# Fitting an antibody to a Chloroflexota UPF0102 protein

The starting design was an antibody Fv, a pair of heavy-chain and light-chain variable domains, set against the N-terminal helix and a C-terminal loop of the UPF0102 protein C3F13_08145 from Chloroflexota. All structures and binding outcomes here were computed, and none came from an assay.

Target sequence: MKSTRLRTLGKHGESIAAEYLKNKGYTILETNWHSSYGEIDLVASQAGVITFIEVKTRASKSFGPPEVSITPRKLEHMRNSAEYYMAEHPGITNEWRIDAIAIQLQTGNLPPLIEHFENVVS

Starting design: VH: QVELVQSGAEVKKPGESLKISCKGSGYNVLYYWMGWVRQAPGKGLEWMGIINMLTSETRYSPSFQGQVTISADKSISTAYLQWSSLKASDTAMYYCATFNYVDMSFVYWGQGTLVTVSS VL: DIALTQPASVSGSPGQSITISCTGTSSNIGGFDFVSWYQQHPGKAPKLMIYDVSERASGVSNRFSGSKSGNTASLTISGLQAEDEADYYCSSATDDTEGVVFGGGTKLTVL

In silico complex, binder last:
């Protein structure tokens, strides 16, 4: 079972990612959206494209680099969830993609490092 | 330049309510929670609780759960500490301080608010 | 609430090195690296000096260093100066409680 601190850091990273997307002109549609295929961390839209986002949060030097990998199994679940979401929301555009956002939280007073990987398809 | 500016000293009687404030500037609320730390006269530091300034999610020390209310108004970057009914034992200096969940440290500190509760 | 044990006072002469100890348990200091040190001059707010056991906060002199061994953390001040006279508090935390506990504080006197 993950510690309360690790869960809190994950939620904190998701909040940072949501604010990052808002500042880039996205509208946040869902947070922690659940389907039978799993949970999507963020669902957002910009310019007629619905984006399904995986957020990976890491602590500073105690963890690896900020690079984000989505496993093939997780990517499959995200694709199935995206198709389900689009079917349940007719009238929204048919365009969608999957993105990843890496949040590296830092110690002391250093700001987090944020990296946005668009259209993460393997 | 980070500044945490706390409301002024208070002299109160037992049973009265009180809400003190901490206004922050120059730091990014996305990076820090805001915390409250008590220091009774001649005593050490005691952690009371912390609040996420964006969501208002709070965490309390077990010693202070149910004893105080921590809240925030993010539109003016202000956190609050509040008692519904003060006791003489609440006489203390109260500091706000930003809290970093990565290293569990209190990074920037306010100047303190002295609360005196006496009959 | 489990207090961290610090000596009530320590003293040293200008130019000497001194060490302030902070003893906890295997559940906090022994098990985690969430150790911080704070300096508090009389009538002033605490100031963060050390975090993550040994990392100096921004603007803190390299005369201040931190370490730990087993269940005991240590703050060492080298080249002691009159302005180092203050109260010093350690703190620790764990992963499971999210709480912070402070030590009782140590008064440093520079003679």

Numbering runs sequentially along each chain, without an antibody scheme.

The third heavy-chain binding loop, CDR-H3, bridged the two target surfaces. Its Y101 lay against target R5 and T8 on the helix, while its N100 and D103 hydrogen-bonded to the backbone of the target loop around G108. On the flanks, heavy-chain Y31 rested on target P111 and P112, and light-chain D95 formed a salt bridge with target R5.

## The heavy chain along the target loop

Step 1, heavy-chain Y31D+M104W, made the modelled interaction much weaker. The tyrosine had covered target P111 and P112, and the methionine had leaned on target R5. The variant could not be placed reliably. Aspartate is a poor substitute for an aromatic ring against prolines, although this step alone could not separate the swaps.

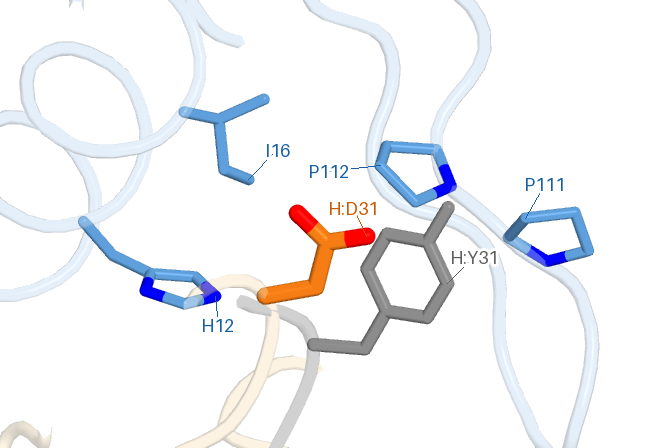
Heavy-chain Y31D near target H12, I16, P111 and P112, with the old side chain gray, the new one orange and target residues blue. Throughout, dashed lines are the polar contacts of just the one model drawn; the text goes by what most predictions agree on, which may be fewer bonds.

Heavy-chain D103R+Y108F, in step 2, also weakened the predicted interaction sharply. The aspartate had hydrogen-bonded to the target G108 backbone, and the tyrosine to target N109. No dependable complex emerged, perhaps because arginine reverses the charge and adds bulk, while phenylalanine lacks the bonding hydroxyl.

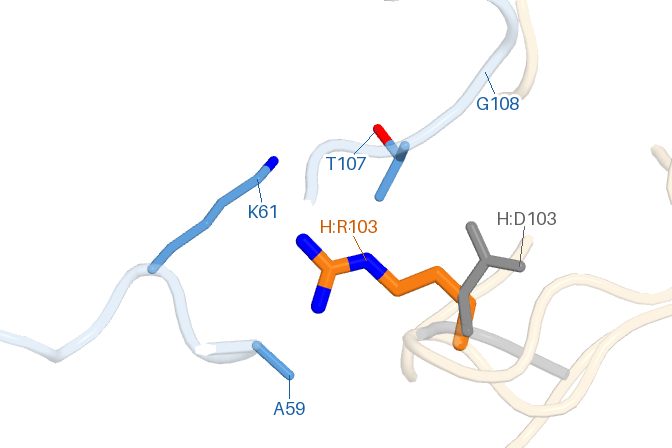
Heavy-chain D103R beside target A59, K61, T107 and G108.

With heavy-chain Y32E+N100L in step 3, the modelled interaction became far weaker. Both original residues had hydrogen-bonded to the target backbone at G108, and the asparagine also at Q106. The new arrangement was uncertain, but a leucine side chain cannot form such bonds, which may have contributed.

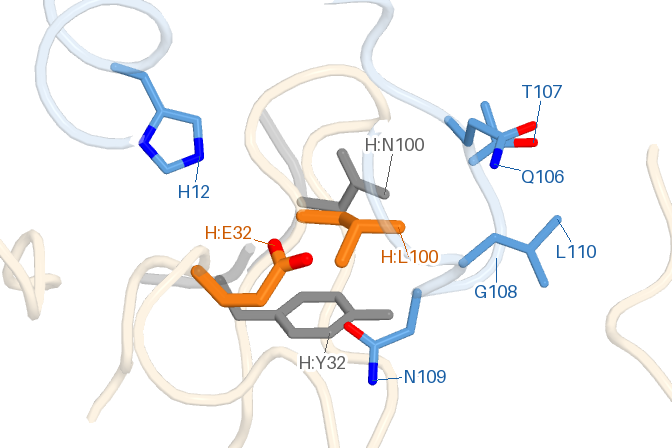
Heavy-chain Y32E+N100L with target H12 and Q106 through L110.

Step 4 tried heavy-chain L30Q+N100H, and the computed interaction got weaker. Glutamine preserved a backbone hydrogen bond to target H12 but gave up leucine's packing on target E19. Histidine bonded to target G108 but not Q106, and heavy-chain Y108 lost its bond to target N109. Either swap could have been responsible.

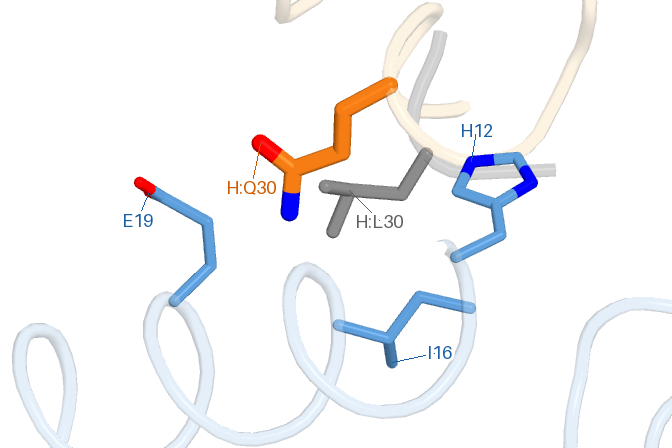
Heavy-chain L30Q near target H12, I16 and E19.

## Around the target helix

In step 5, heavy-chain Y31D+Y101I left the modelled interaction much weaker, so the starting design remained the current lead. The swaps removed rings from both surfaces, one on target P111 and P112, the other on target R5 and T8. The replacements' contacts could not be established.

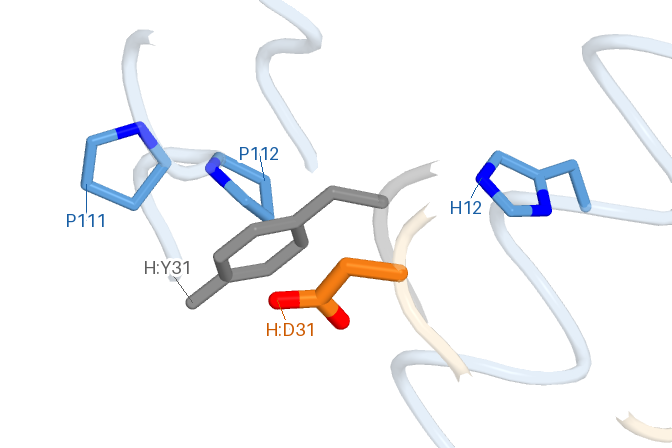
Heavy-chain Y31D, overlaid on the earlier design's pose, with target H12, P111 and P112.

In step 6, heavy-chain Y101I alone made the modelled interaction stronger and became the current lead. Isoleucine kept the backbone hydrogen bond to target R5 and nestled against target T8, L9 and H12, suggesting that a compact, branched side chain suited this helix face. Heavy-chain Y31 left target P111 and gained I16 and E19, while heavy-chain L30 lost its hold on the helix. By comparison, Y31D was the likely liability in step 5.

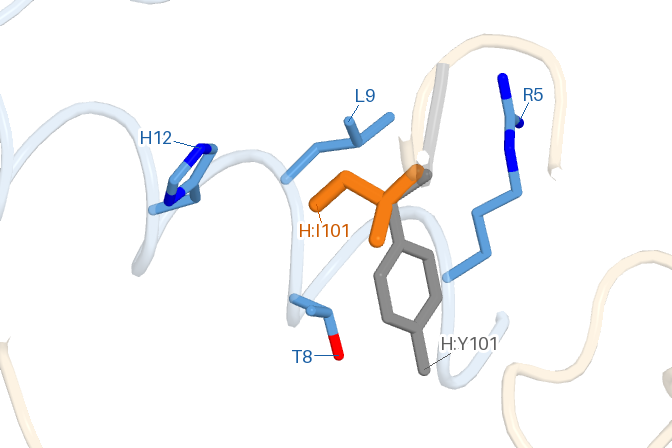
Heavy-chain Y101I among target R5, T8, L9 and H12.

Step 7 added heavy-chain M104W, leaving the predicted interaction about the same, and the swap was not kept. Unlike methionine, tryptophan made no lasting contact with target R5. Some heavy-chain packing on target T8 also went, possibly offset by light-chain F32 and D95 reaching target M1.

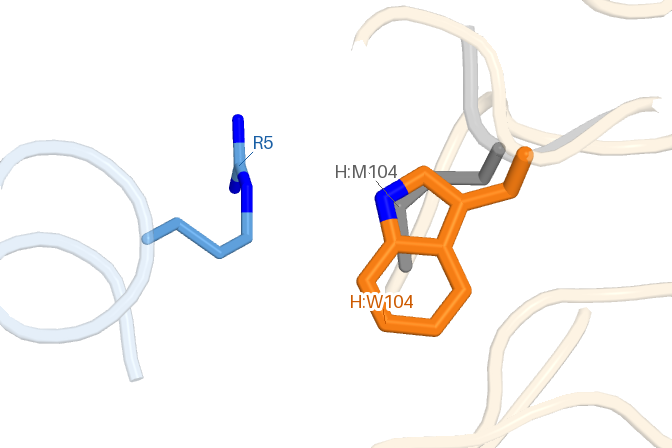
Heavy-chain M104W beside target R5.

Light-chain T94S, in step 8, left the modelled interaction essentially unchanged and was set aside. Threonine had lacked a stable target contact, and serine only grazed target M1. Neighbouring light-chain D95 lost its salt bridge with target R5 and gained packing on M1, suggesting that the bridge was replaceable.

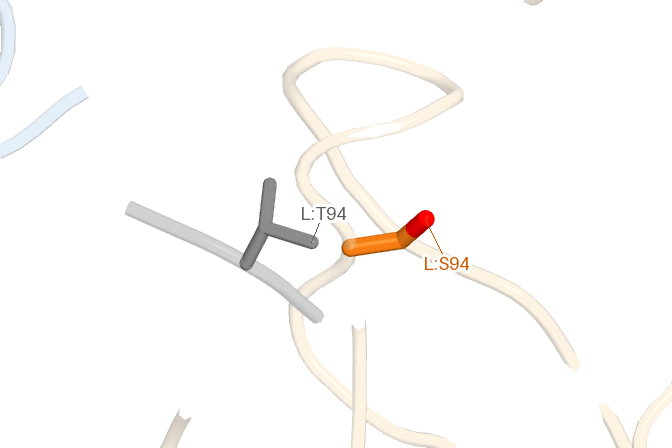
Light-chain T94S, with the old binder overlaid on the new pose and no target residue near enough to draw.

Step 9 combined heavy-chain I101Y + light-chain D95Q, and the computed interaction weakened. The restored tyrosine touched target T8 and L9 but missed H12. Glutamine merely brushed target M1, where aspartate had engaged target S3 and R5. This fitted a preference for isoleucine, though the light-chain swap may have shared the cost.

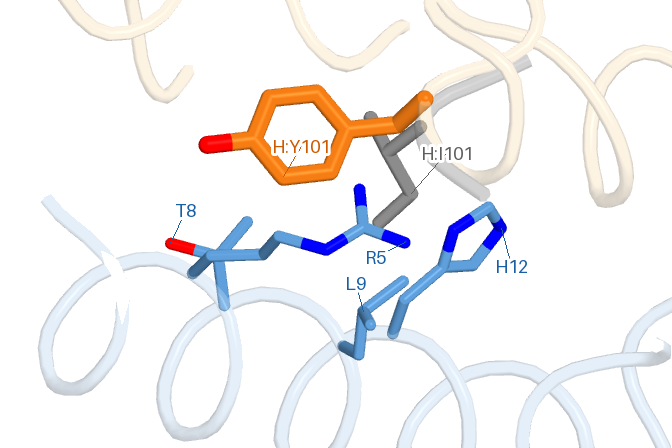
Heavy-chain I101Y with target R5, T8, L9 and H12.

Step 10 combined heavy-chain N28K+M104W, and the modelled interaction grew stronger, so both entered the current lead. Asparagine had skimmed target E19 and N23, whereas lysine found no steady partner, and tryptophan touched target R5 more lightly than methionine had. Elsewhere, heavy-chain Y32 gained a bond to the target N109 backbone. Since M104W alone had been neutral, N28K or the pairing probably mattered, but their own contacts did not explain why.

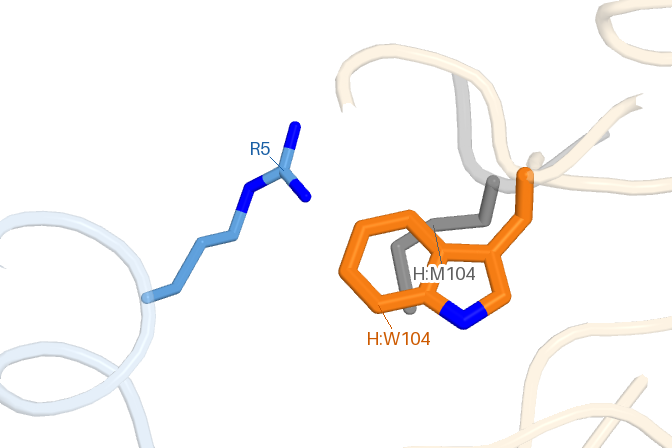
Heavy-chain M104W shown with target R5.

After heavy-chain F99Y+W104M in step 11, the predicted interaction held roughly level and the current lead stood. Neither ring at position 99 engaged the target consistently, and methionine, like tryptophan, only grazed target R5. A new salt bridge between heavy-chain K74 and target E19 brought no evident net gain.

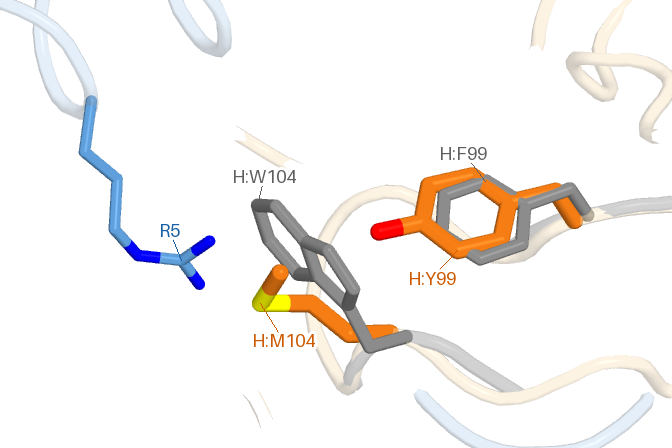
Heavy-chain F99Y+W104M with target R5.

Heavy-chain L30R+I101Q greatly weakened the modelled interaction in step 12. Leucine had scarcely reached target E19, but isoleucine had sat against target T8 and H12. The variant had no trustworthy placement. A polar amide may have fitted that packing site badly, although the arginine could not be cleared of blame.

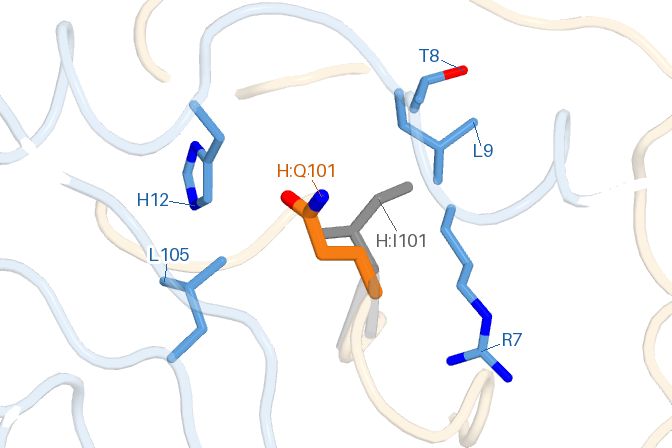
Heavy-chain I101Q among target R7, T8, L9, H12 and L105.

Step 13, heavy-chain T55S, made little difference to the computed interaction and was not carried forward. Both residues lay at the fringe of target S15, so threonine's methyl group seemed dispensable. Heavy-chain N52 gained a hydrogen bond to target H12 without apparent benefit.

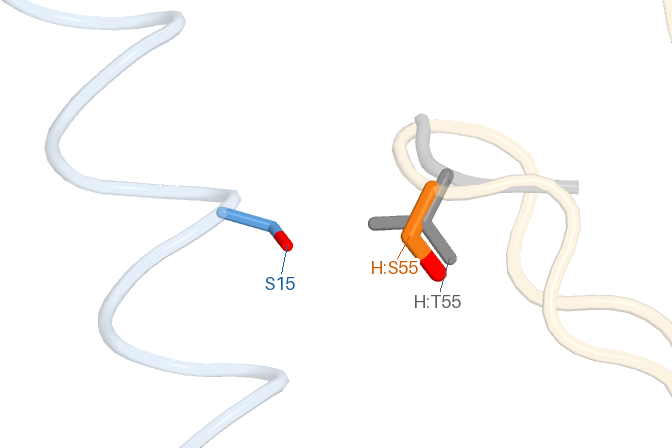
Heavy-chain T55S beside target S15.

## Both chains at the target loop and N-terminus

For heavy-chain D103E + light-chain D95S, in step 14, the modelled interaction was far weaker. The heavy-chain aspartate had fitted against target T107 and bonded to the G108 backbone, while the light-chain one had touched target M1. No convincing complex was predicted. Glutamate keeps the charge, so its extra length may have mattered, but its effect was not separated from serine's.

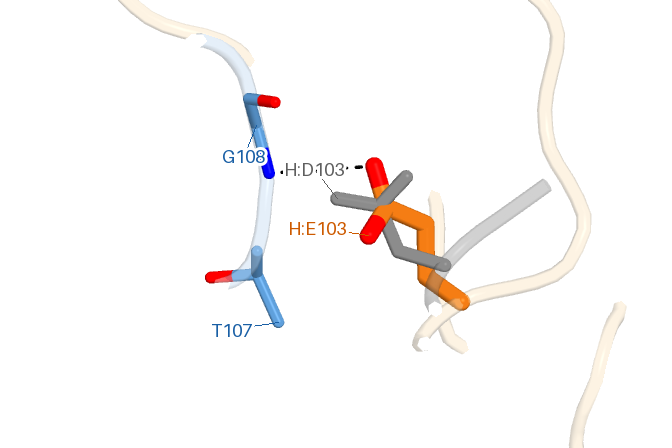
Heavy-chain D103E near target T107 and G108.

Step 15 introduced light-chain F32Y+Y51Q, and the predicted interaction became much weaker. Either ring at position 32 rested on target M1, but glutamine at 51 hardly reached target T107 and G108, which tyrosine had covered. Losing that framework ring was the likelier cause, since glycine leaves the backbone open to a flat side chain.

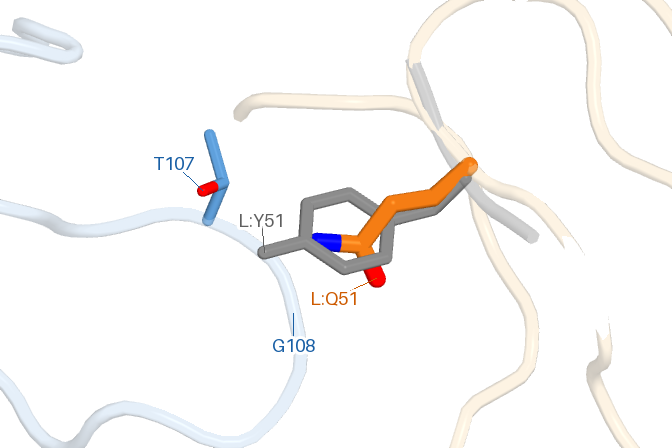
Light-chain Y51Q beside target T107 and G108.

Heavy-chain N100Q + light-chain D95I, in step 16, weakened the modelled interaction severely. Asparagine had bonded to the target backbone at Q106 and G108, and aspartate had met target M1. The new contacts could not be resolved. A longer amide might have overshot its backbone partners, though isoleucine could also have interfered.

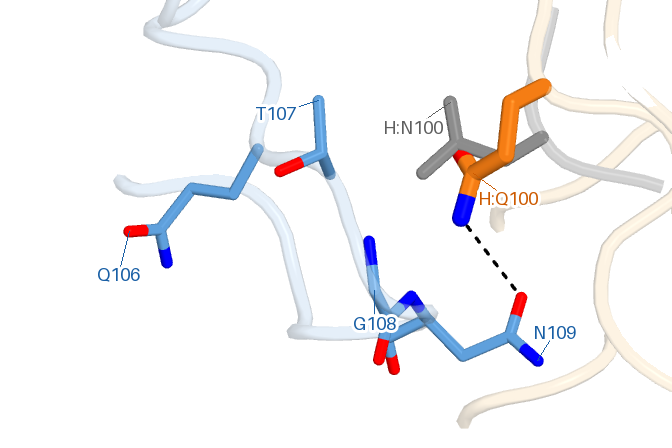
Heavy-chain N100Q with target Q106, T107, G108 and N109.

Heavy-chain Y32F + light-chain A57L, in step 17, strengthened the modelled interaction, and both swaps were kept. Phenylalanine surrendered tyrosine's hydrogen bond to the target N109 backbone and only skimmed the loop. Leucine settled against target G108 and N109, where alanine had made no steady contact, and heavy-chain I101 regained target L9. Added packing plausibly outweighed the lost bond, but neither swap was tested alone.

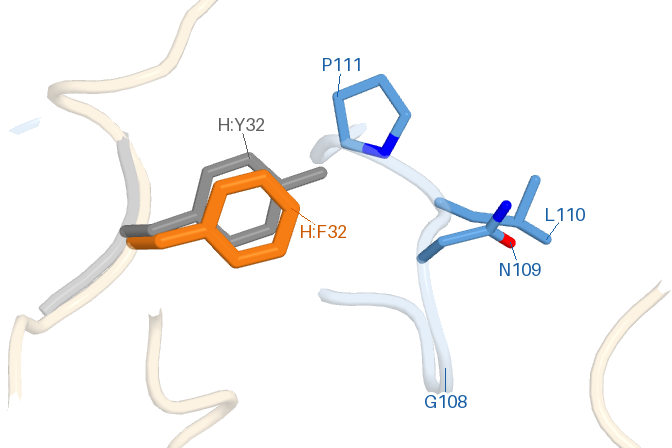
Heavy-chain Y32F near target G108, N109, L110 and P111.

## The whole interface

The design from step 17 was the best overall, with a modelled interaction far stronger than at the start. It carried heavy-chain N28K+Y32F+Y101I+M104W and light-chain A57L. In this confidently predicted complex, heavy-chain K28 had come to rest on target P111.

Final design: VH: QVELVQSGAEVKKPGESLKISCKGSGYKVLYFWMGWVRQAPGKGLEWMGIINMLTSETRYSPSFQGQVTISADKSISTAYLQWSSLKASDTAMYYCATFNIVDWSFVYWGQGTLVTVSS VL: DIALTQPASVSGSPGQSITISCTGTSSNIGGFDFVSWYQQHPGKAPKLMIYDVSERLSGVSNRFSGSKSGNTASLTISGLQAEDEADYYCSSATDDTEGVVFGGGTKLTVL

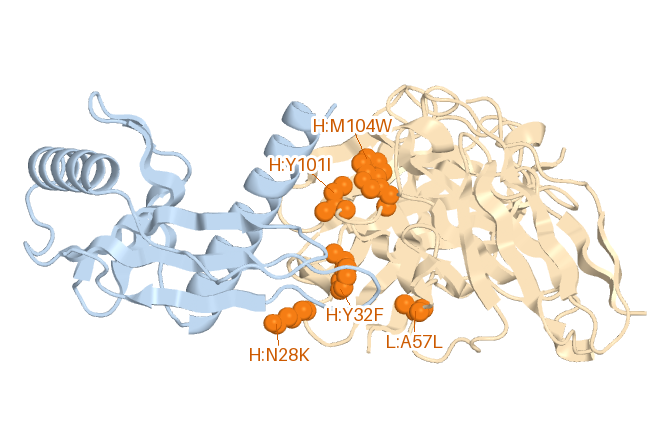
The whole final complex, with the target pale blue, the binder pale orange and side chains that differ from the start as orange spheres.

## What the target asked of a binder

On the helix, the predictions favored a compact hydrophobic residue against target T8, L9 and H12. Isoleucine in place of tyrosine at heavy-chain 101 was the only swap that helped when tested alone. They also favored keeping aromatic heavy-chain Y31, which finally spanned target I16, E19, P112 and I114.

At the target loop from Q106 to N109, they favored short polar partners for the backbone, heavy-chain N100 and D103, surrounded by aromatic and aliphatic packing from light-chain Y51 and L57. Heavy-chain positions 55, 99 and 104 and light-chain 94 tolerated the alternatives tried.

The changes to avoid, all inferred from paired swaps, were an acid at heavy-chain 31, glutamine at heavy-chain 101 or light-chain 51, and replacement of heavy-chain N100 or D103, even by their slightly longer relatives.